# Exploring a minibinder interface with a clostridial protein

The target is a pyridoxamine 5'-phosphate oxidase N-terminal domain-containing protein from Clostridia.

Target sequence: MNIPKDIIELIENENLCAMATCLENKPYLSLMNFTYLENENKIILSSRKNSRKYSNIQKNKNISLLISSSSNKQSATLLGTAVTIDDKNEKKYTEMHKENINMPQFISGNNIGLIVFSIEEIIISDSQDQVKYIKEDE

Starting binder, the first baseline: SKILSIIVAVENNPDMKKEGAEEILKTLSESLDKGTLSKEDRELGVSYTKRLIPQMDEESAEEIRKLLAEFQEKVKNN

Folding the sequences together gives this model.
Amino acid sequence: MNIPKDIIELIENENLCAMATCLENKPYLSLMNFTYLENENKIILSSRKNSRKYSNIQKNKNISLLISSSSNKQSATLLGTAVTIDDKNEKKYTEMHKENINMPQFISGNNIGLIVFSIEEIIISDSQDQVKYIKEDE
Amino acid sequence: SKILSIIVAVENNPDMKKEGAEEILKTLSESLDKGTLSKEDRELGVSYTKRLIPQMDEESAEEIRKLLAEFQEKVKNN
């Protein structure tokens, strides 16, 4: 996926998103801290393993994220799929997420799992009513 | 905001309520020292800390009440 630099910067300059999960046609929204991994085109999040959002992902990997700029001039809807990782041997994503968030101690507990989101499509909206569509190349 | 980011982290790991309150009060105090503390962030951080206190064990709650009082006094003297 070839993401324009200005879109990469939008994602990199934010650390909060809305995450939509869905099970049995029932949507569920959560506010999440996230870490963007540009080189892998992935987003890392964390949640309690017994949360609705975590369990929803395990049963329906199709999720979306909404990131808005701090100025609210631009927003990005990220469409794709996520997997949950609760294996204590996963150190790469855990350490990258810890380095990025303000409170790394919040993702260290045995009750915390990772969510690894793979970006497939991006829809950008800006203050001038422009909409941009970016889709993963096959 | 940094305060909202900490709140989101606590809501996604509610076993760490004491640690979240500590980080909120530290962040508020640092922002006050730098002259960058907005009224909105102060009110949000204080209100959320107060909401967390009854959800802690009594030893933790007393410690956070003390830290909150210290911050409130600092605001008054600034």

All structures and binding outcomes here are computed predictions, not measurements.

## Mutant 1

What happens on changing binder Ser5 to Ile, Asn13 to Ile and Gly20 to Lys?

Result: The combination is predicted to be severely damaging. In the baseline, Ser5 on the first helix hydrogen-bonds to target Asn33, and Asn13 in the following loop to the backbone of target Phe106. Isoleucine side chains cannot make such bonds, which may matter, but the mutant has no reliable placement to inspect.

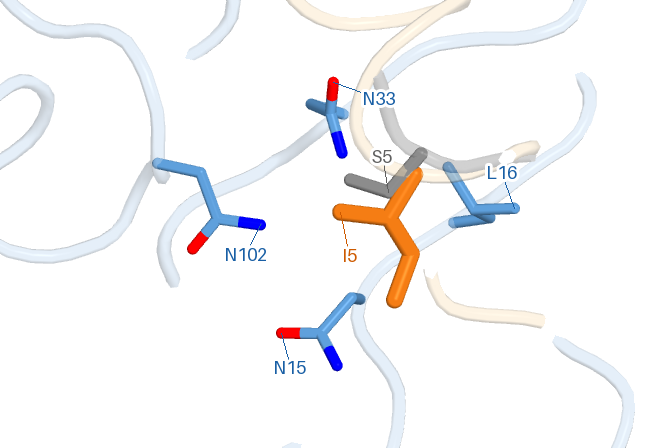
Binder Ser5 to Ile, with the old side chain gray, the new one orange, and target Asn15, Leu16, Asn33 and Asn102 blue. Here and below, any dashes link polar atoms that lie close in one sampled model; only those that persist from model to model count as bonds in the text.

## Mutant 2

How does the binder fare with Ser5 to Glu and Gly20 to Asn?

Result: This pair is predicted to be damaging. Glutamate brings a charge where serine bonds to target Asn33, and asparagine adds bulk where Gly20, on the second helix, grazes target Phe106. The modelled complex is too uncertain to implicate either.

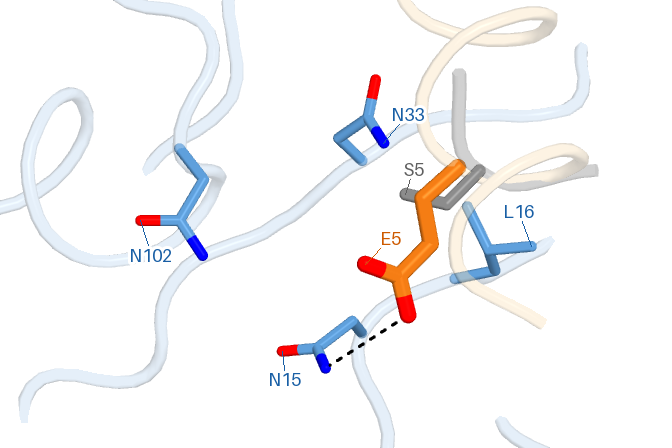
Binder Ser5 to Glu beside target Asn15, Leu16, Asn33 and Asn102.

## Mutant 3

What follows from changing binder Ile6 to Phe and Val8 to Pro?

Result: The changes are predicted to be highly damaging, and no trustworthy binding mode emerges. Baseline Ile6 rests on target Met103, while Val8 nestles against target Leu16, Leu31 and Met32. Proline lacks a backbone amide hydrogen and could distort the helix carrying both contacts.

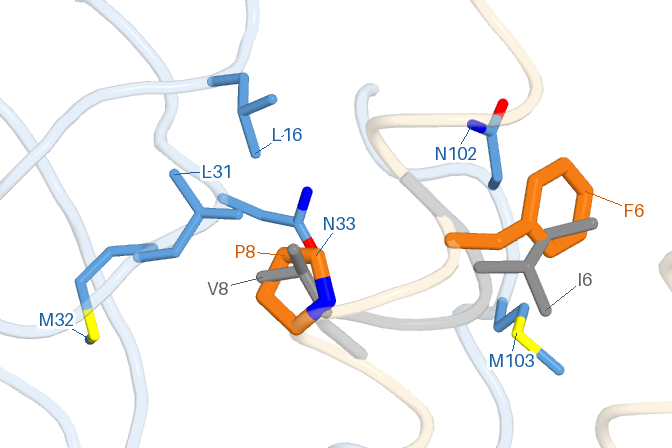
Binder Val8 to Pro and Ile6 to Phe near target Leu16, Leu31, Met32 and Met103.

## Mutant 4

What do Ser5 to Val, Ala9 to Leu and Val10 to Phe do to the binder?

Result: Together they are predicted to be damaging. Val5 meets target Asn15 and Leu16 but gives up serine's hydrogen bonds to Asn33. Leu9 and Phe10 keep contact with target Phe106, yet binder Asn12 loses its bond to the backbone of target Leu31. The extra hydrophobic bulk apparently fails to repay the lost polar contacts.

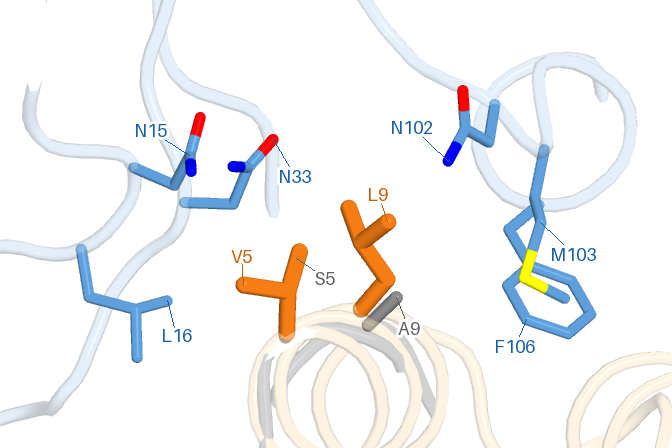
Binder Ser5 to Val and Ala9 to Leu with target Asn15, Leu16, Asn33 and Phe106.

## Mutant 5

How does the binder respond to Ala9 to Gly and Glu19 to Gln?

Result: Both together are predicted to be tolerated, without gain, so the baseline stays. Glycine loses most of alanine's contact with target Phe106, and binder position 19 remains at the fringe of the interface. The Ala9 methyl group seems dispensable here.

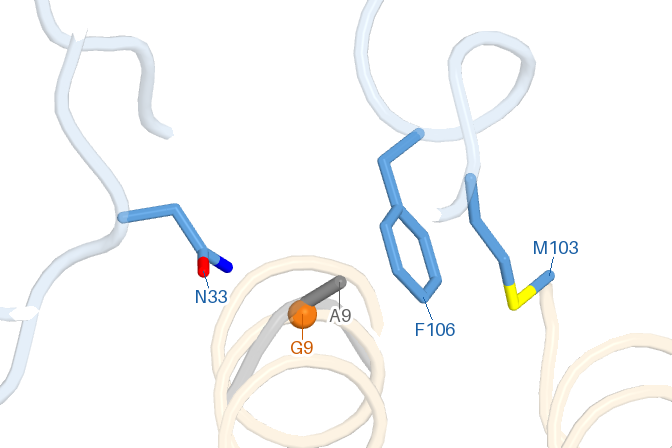
Binder Ala9 to Gly near target Asn33, Met103 and Phe106.

## Mutant 6

What is the effect of binder Val8 to Pro, Asn13 to Gln and Glu19 to Asp?

Result: This set is predicted to be damaging, and its position on the target is uncertain. Proline may again disturb the helix facing target Leu16, Leu31 and Met32, though lengthening binder Asn13 could also spoil its bond to the target backbone.

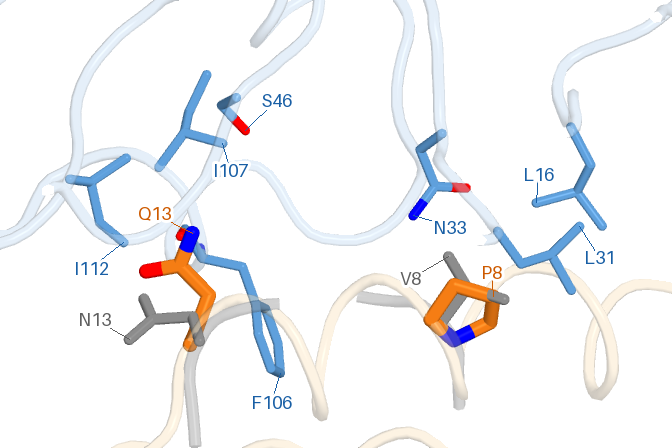
Binder Asn13 to Gln and Val8 to Pro, overlaid on the baseline pose, with target Leu16, Leu31, Phe106 and Ile112.

## Mutant 7

What if the binder carries Val8 to Asp and Ala9 to Gly?

Result: The prediction is severely damaging, with no dependable docking arrangement. Since Gly9 is tolerated in mutant 5, suspicion falls on aspartate. Burying its charge against target Leu16, Leu31 and Met32 would mean shedding water with little in return.

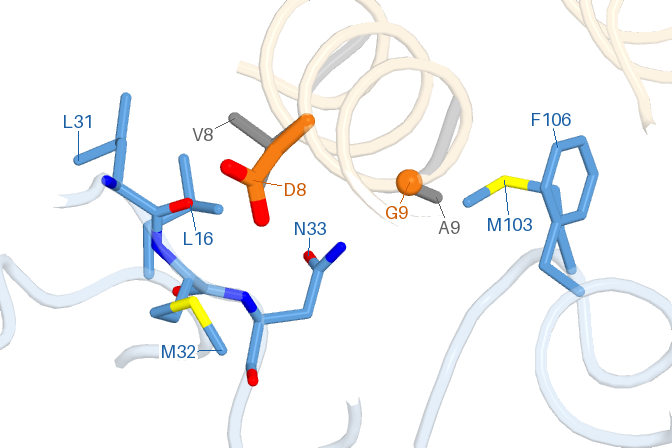
Binder Val8 to Asp and Ala9 to Gly, overlaid on the baseline pose, with target Leu16, Leu31, Met32 and Phe106.

## Mutant 8

Where do Val8 to Ala and Met16 to Tyr leave the binder?

Result: They are predicted to be damaging. Ala8 reaches target Leu31 but no longer Leu16 or Met32, and binder Tyr16 keeps target Phe106 while losing Gln105. Thinner packing at either site could be responsible.

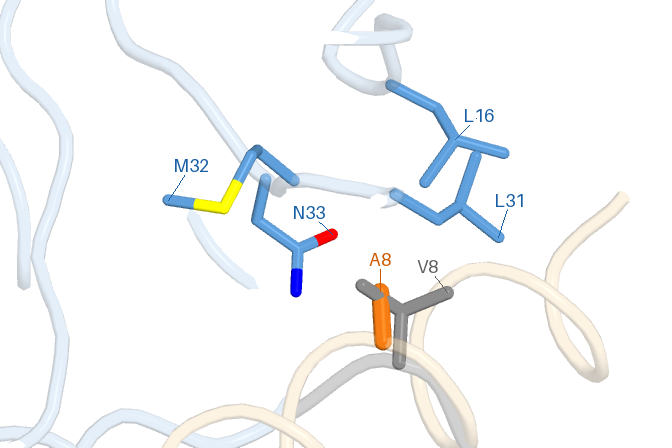
Binder Val8 to Ala facing target Leu16, Leu31, Met32 and Asn33.

## Mutant 9

What comes of binder Val10 to Ala with Gly20 to Ala?

Result: The pair is predicted to be tolerated, and the baseline is retained. Position 10 largely withdraws from target Phe106 while the new methyl at position 20 settles against it, so the two changes may offset each other.

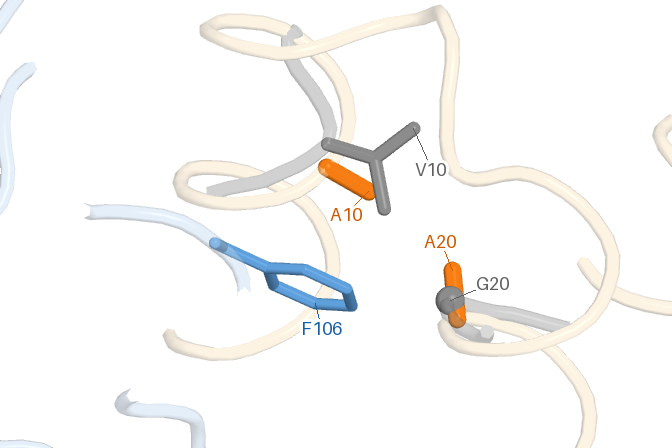
Binder Gly20 to Ala and Val10 to Ala around target Phe106.

## Mutant 10

How do Ser5 to Gln and Pro14 to Ala affect the binder?

Result: They are predicted to be advantageous, and both enter the baseline. Gln5 keeps the backbone hydrogen bond to target Asn33 and extends across target Asn15 and Leu16, whereas Ala14 loosens contact with target Arg48. Binder Lys2, Asn12 and Glu23 gain hydrogen bonds to target Ile101, Arg48 and Gln105, respectively, although some other contacts lapse. Glutamine's uncharged reach is a plausible contributor, but it is not tested alone.

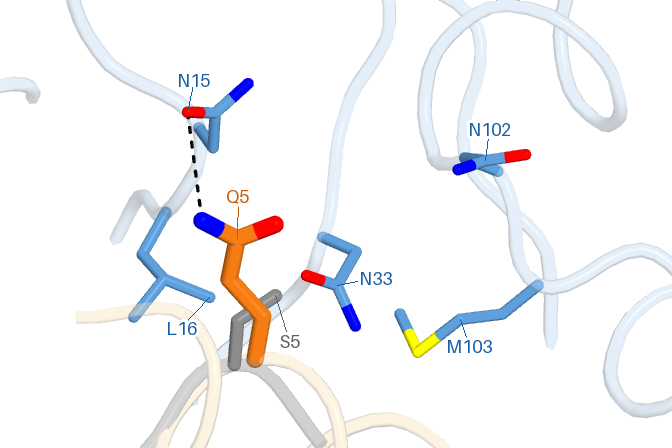
Binder Ser5 to Gln among target Asn15, Leu16, Asn33 and Met103.

## Mutant 11

What happens with binder Ala9 to Tyr and Glu19 to Trp?

Result: These changes are predicted to be very damaging, leaving no credible bound structure. In the current baseline, Ala9 lies against target Met103 and Phe106, and Glu19 also meets Phe106. There may be too little room for two large aromatic groups.

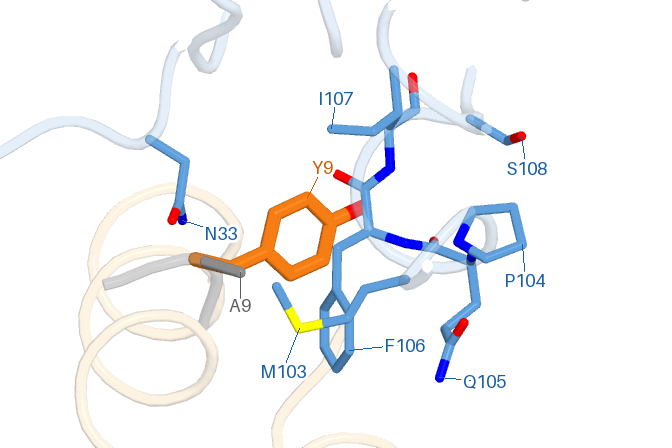
Binder Ala9 to Tyr, overlaid on the baseline pose, with target Asn33, Met103 and Phe106.

## Mutant 12

How does the binder take Gln5 to Tyr, Ala14 to Val and Glu19 to Leu?

Result: The trio is predicted to be tolerated and is not carried forward. Tyr5 spreads farther, onto target Ile101 and Met103, and Val14 meets target Phe106. However, Leu19 only skims that ring, and binder Met16 loses target Gln105 and Phe106. Gains and losses appear to cancel.

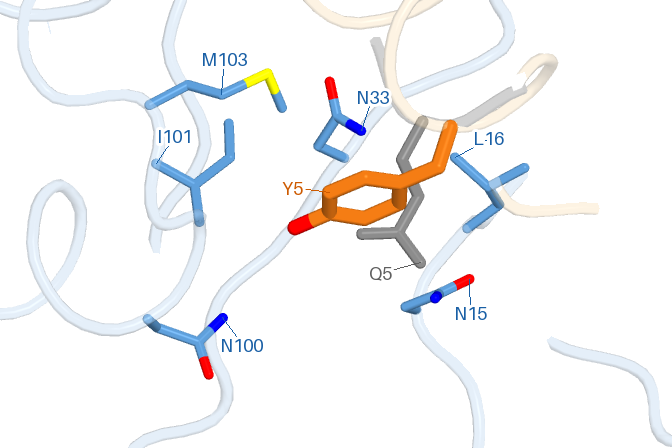
Binder Gln5 to Tyr with target Asn15, Leu16, Asn33, Ile101 and Met103.

## Mutant 13

What follows from binder Leu4 to Arg, Ala14 to Pro and Met16 to Lys?

Result: This combination is predicted to be advantageous and becomes the baseline, restoring the original proline. The contacts do not explain the gain. Arg4 only brushes target Leu16, where leucine packs more fully, and Pro14 stays at the edge of target Arg48. Binder Lys16 keeps target Phe106 but loses Gln105.

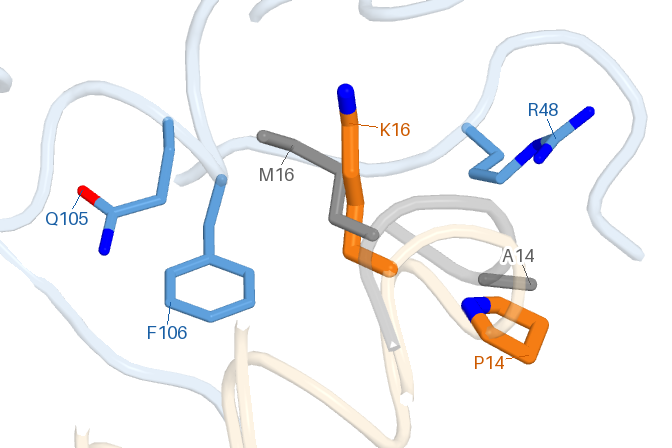
Binder Met16 to Lys and Ala14 to Pro near target Arg48, Gln105 and Phe106.

## Mutant 14

What do Asn13 to Phe and Glu23 to Leu do to the binder?

Result: The pair is predicted to be advantageous, and both are kept in the new baseline. Where Asn13 leans only on target Arg48, Phe13 lies against target Ser46, Ser47, Arg48, Phe106 and Ile112. Position 23, on the second helix, trades a hydrogen bond to target Gln105 for nonpolar contact with Met103. Either change, or both, may help by covering hydrophobic surface.

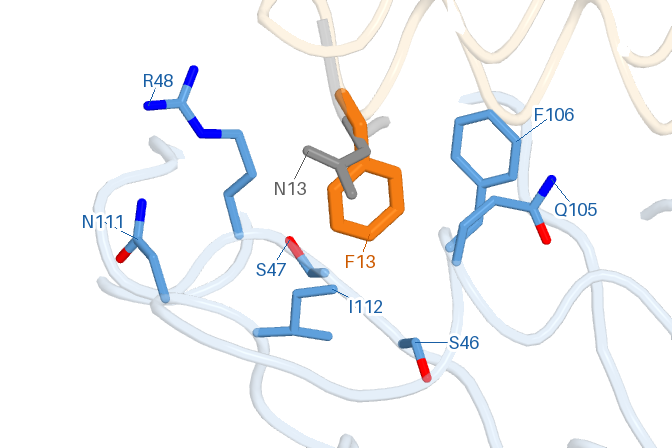
Binder Asn13 to Phe among target Ser46, Ser47, Arg48, Phe106 and Ile112.

## Mutant 15

What is the effect of binder Gln5 to Glu, Val10 to Ala and Leu23 to Met?

Result: The effect is predicted to be damaging. Glu5 bonds to target Asn15 but loses the side-chain bond to Asn33, and Ala10 retreats from target Phe106, this time without Ala20 to compensate. Met23 touches more of the target than leucine does, apparently to insufficient benefit.

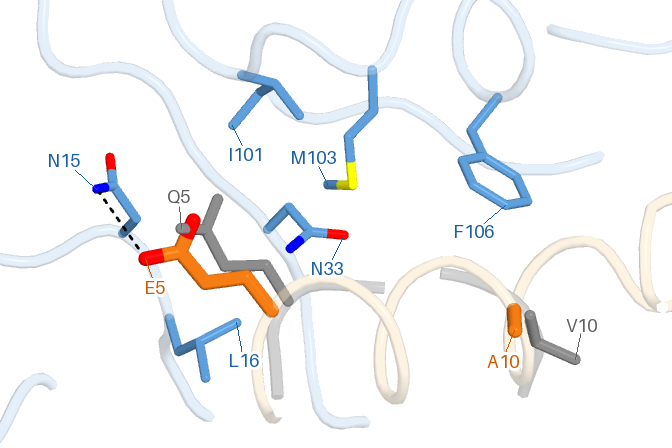
Binder Gln5 to Glu and Val10 to Ala with target Asn15, Leu16, Asn33 and Phe106.

## Mutant 16

How does the binder fare with Ile6 to Leu, Gly20 to Leu and Leu23 to Glu?

Result: These are predicted to be severely damaging. Leu6 still meets target Met103, but Glu23 leaves it and joins Leu20 against target Phe106. Binder Lys2 and Gln5 each lose a hydrogen bond, to target Ile101 and Asn33 respectively. Bulk and charge on the second helix may unsettle the first.

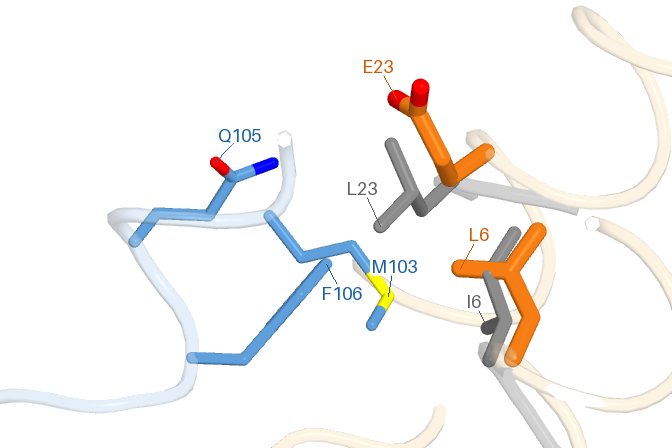
Binder Leu23 to Glu and Ile6 to Leu beside target Met103, Gln105 and Phe106.

## Mutant 17

What if the binder has Asn12 to Gln and Leu23 to Ala?

Result: A highly damaging outcome is predicted. Gln12 preserves the hydrogen bonds to target Lys53 and the Leu31 backbone, and adds contact with Met32. Ala23, however, falls short of target Met103. That loss may explain the drop, or the longer glutamine may shift the binder, as weaker packing at binder positions 5, 13 and 16 hints.

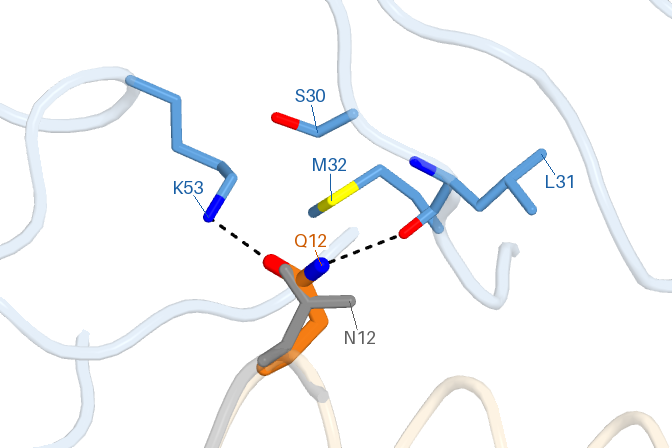
Binder Asn12 to Gln with target Ser30, Leu31, Met32 and Lys53.

## Mutant 18

What comes of binder Gln5 to His and Leu23 to Tyr?

Result: The two are predicted to be very damaging. His5 retains the backbone bond to target Asn33 but not the side-chain bond. Tyr23 stays on target Met103 and bonds to the Asn102 backbone, while binder Lys2 loses target Ile101 and Met103. The rigid rings may fit this region less well.

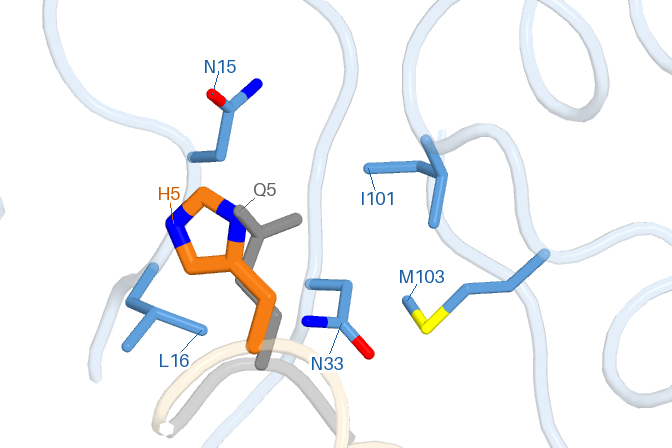
Binder Gln5 to His near target Asn15, Leu16, Asn33, Ile101 and Met103.

## Mutant 19

How do Val8 to Ala and Lys16 to Arg affect the binder?

Result: They are predicted to be damaging. Arg16 keeps lysine's contacts and adds a hydrogen bond to the backbone of target Gln105, but Ala8 loses target Leu16 and Met32. The same loss appears in mutant 8, making the shortened side chain the likelier cause.

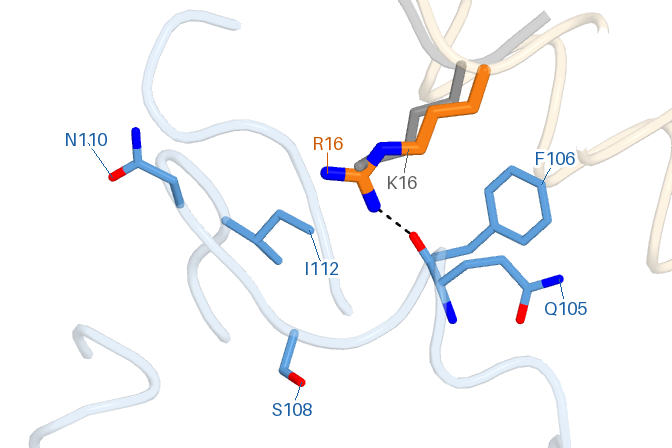
Binder Lys16 to Arg beside target Gln105, Phe106, Ser108, Asn110 and Ile112.

## The best design

Mutant 14 is the best overall and is predicted to be far better than the starting binder. It carries Leu4 to Arg, Ser5 to Gln, Asn13 to Phe, Met16 to Lys and Glu23 to Leu.

Final sequence: SKIRQIIVAVENFPDKKKEGAELILKTLSESLDKGTLSKEDRELGVSYTKRLIPQMDEESAEEIRKLLAEFQEKVKNN

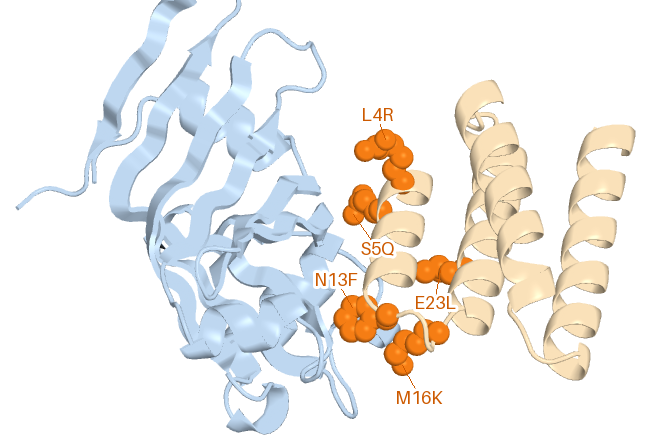
The final complex, with the target pale blue, the binder pale orange and side chains that differ from the start as orange spheres.

## What this target wants from a binder

Every mutant combines changes, so preferences at single positions are inferences. On the binder's first helix, the predictions favor valine at position 8 to cover target Leu16, Leu31 and Met32. At position 5 they favor a long, neutral side chain: glutamine lies across target Asn15 and Leu16 while bonding to Asn33, and tyrosine is tolerated in one combination. Binder Asn12 supplies a short polar link to target Leu31 and Lys53, and binder Lys2 bonds to the target backbone at Ile101 and Asn102.

Beyond that helix, they favor phenylalanine at binder position 13, among target Arg48, Phe106 and Ile112, paired with leucine at position 23, which joins binder Ile6 on target Met103. Binder Arg4, Pro14 and Lys16 are favored as a group, for unclear reasons. Small side chains suit binder positions 9 and 20, next to target Phe106.

The predictions disfavor combinations with proline, aspartate or alanine at binder position 8, glutamate at position 5, or bulky residues at positions 9 and 20. Every mutant that replaces binder Leu23 also fares worse, even when it gains contacts elsewhere.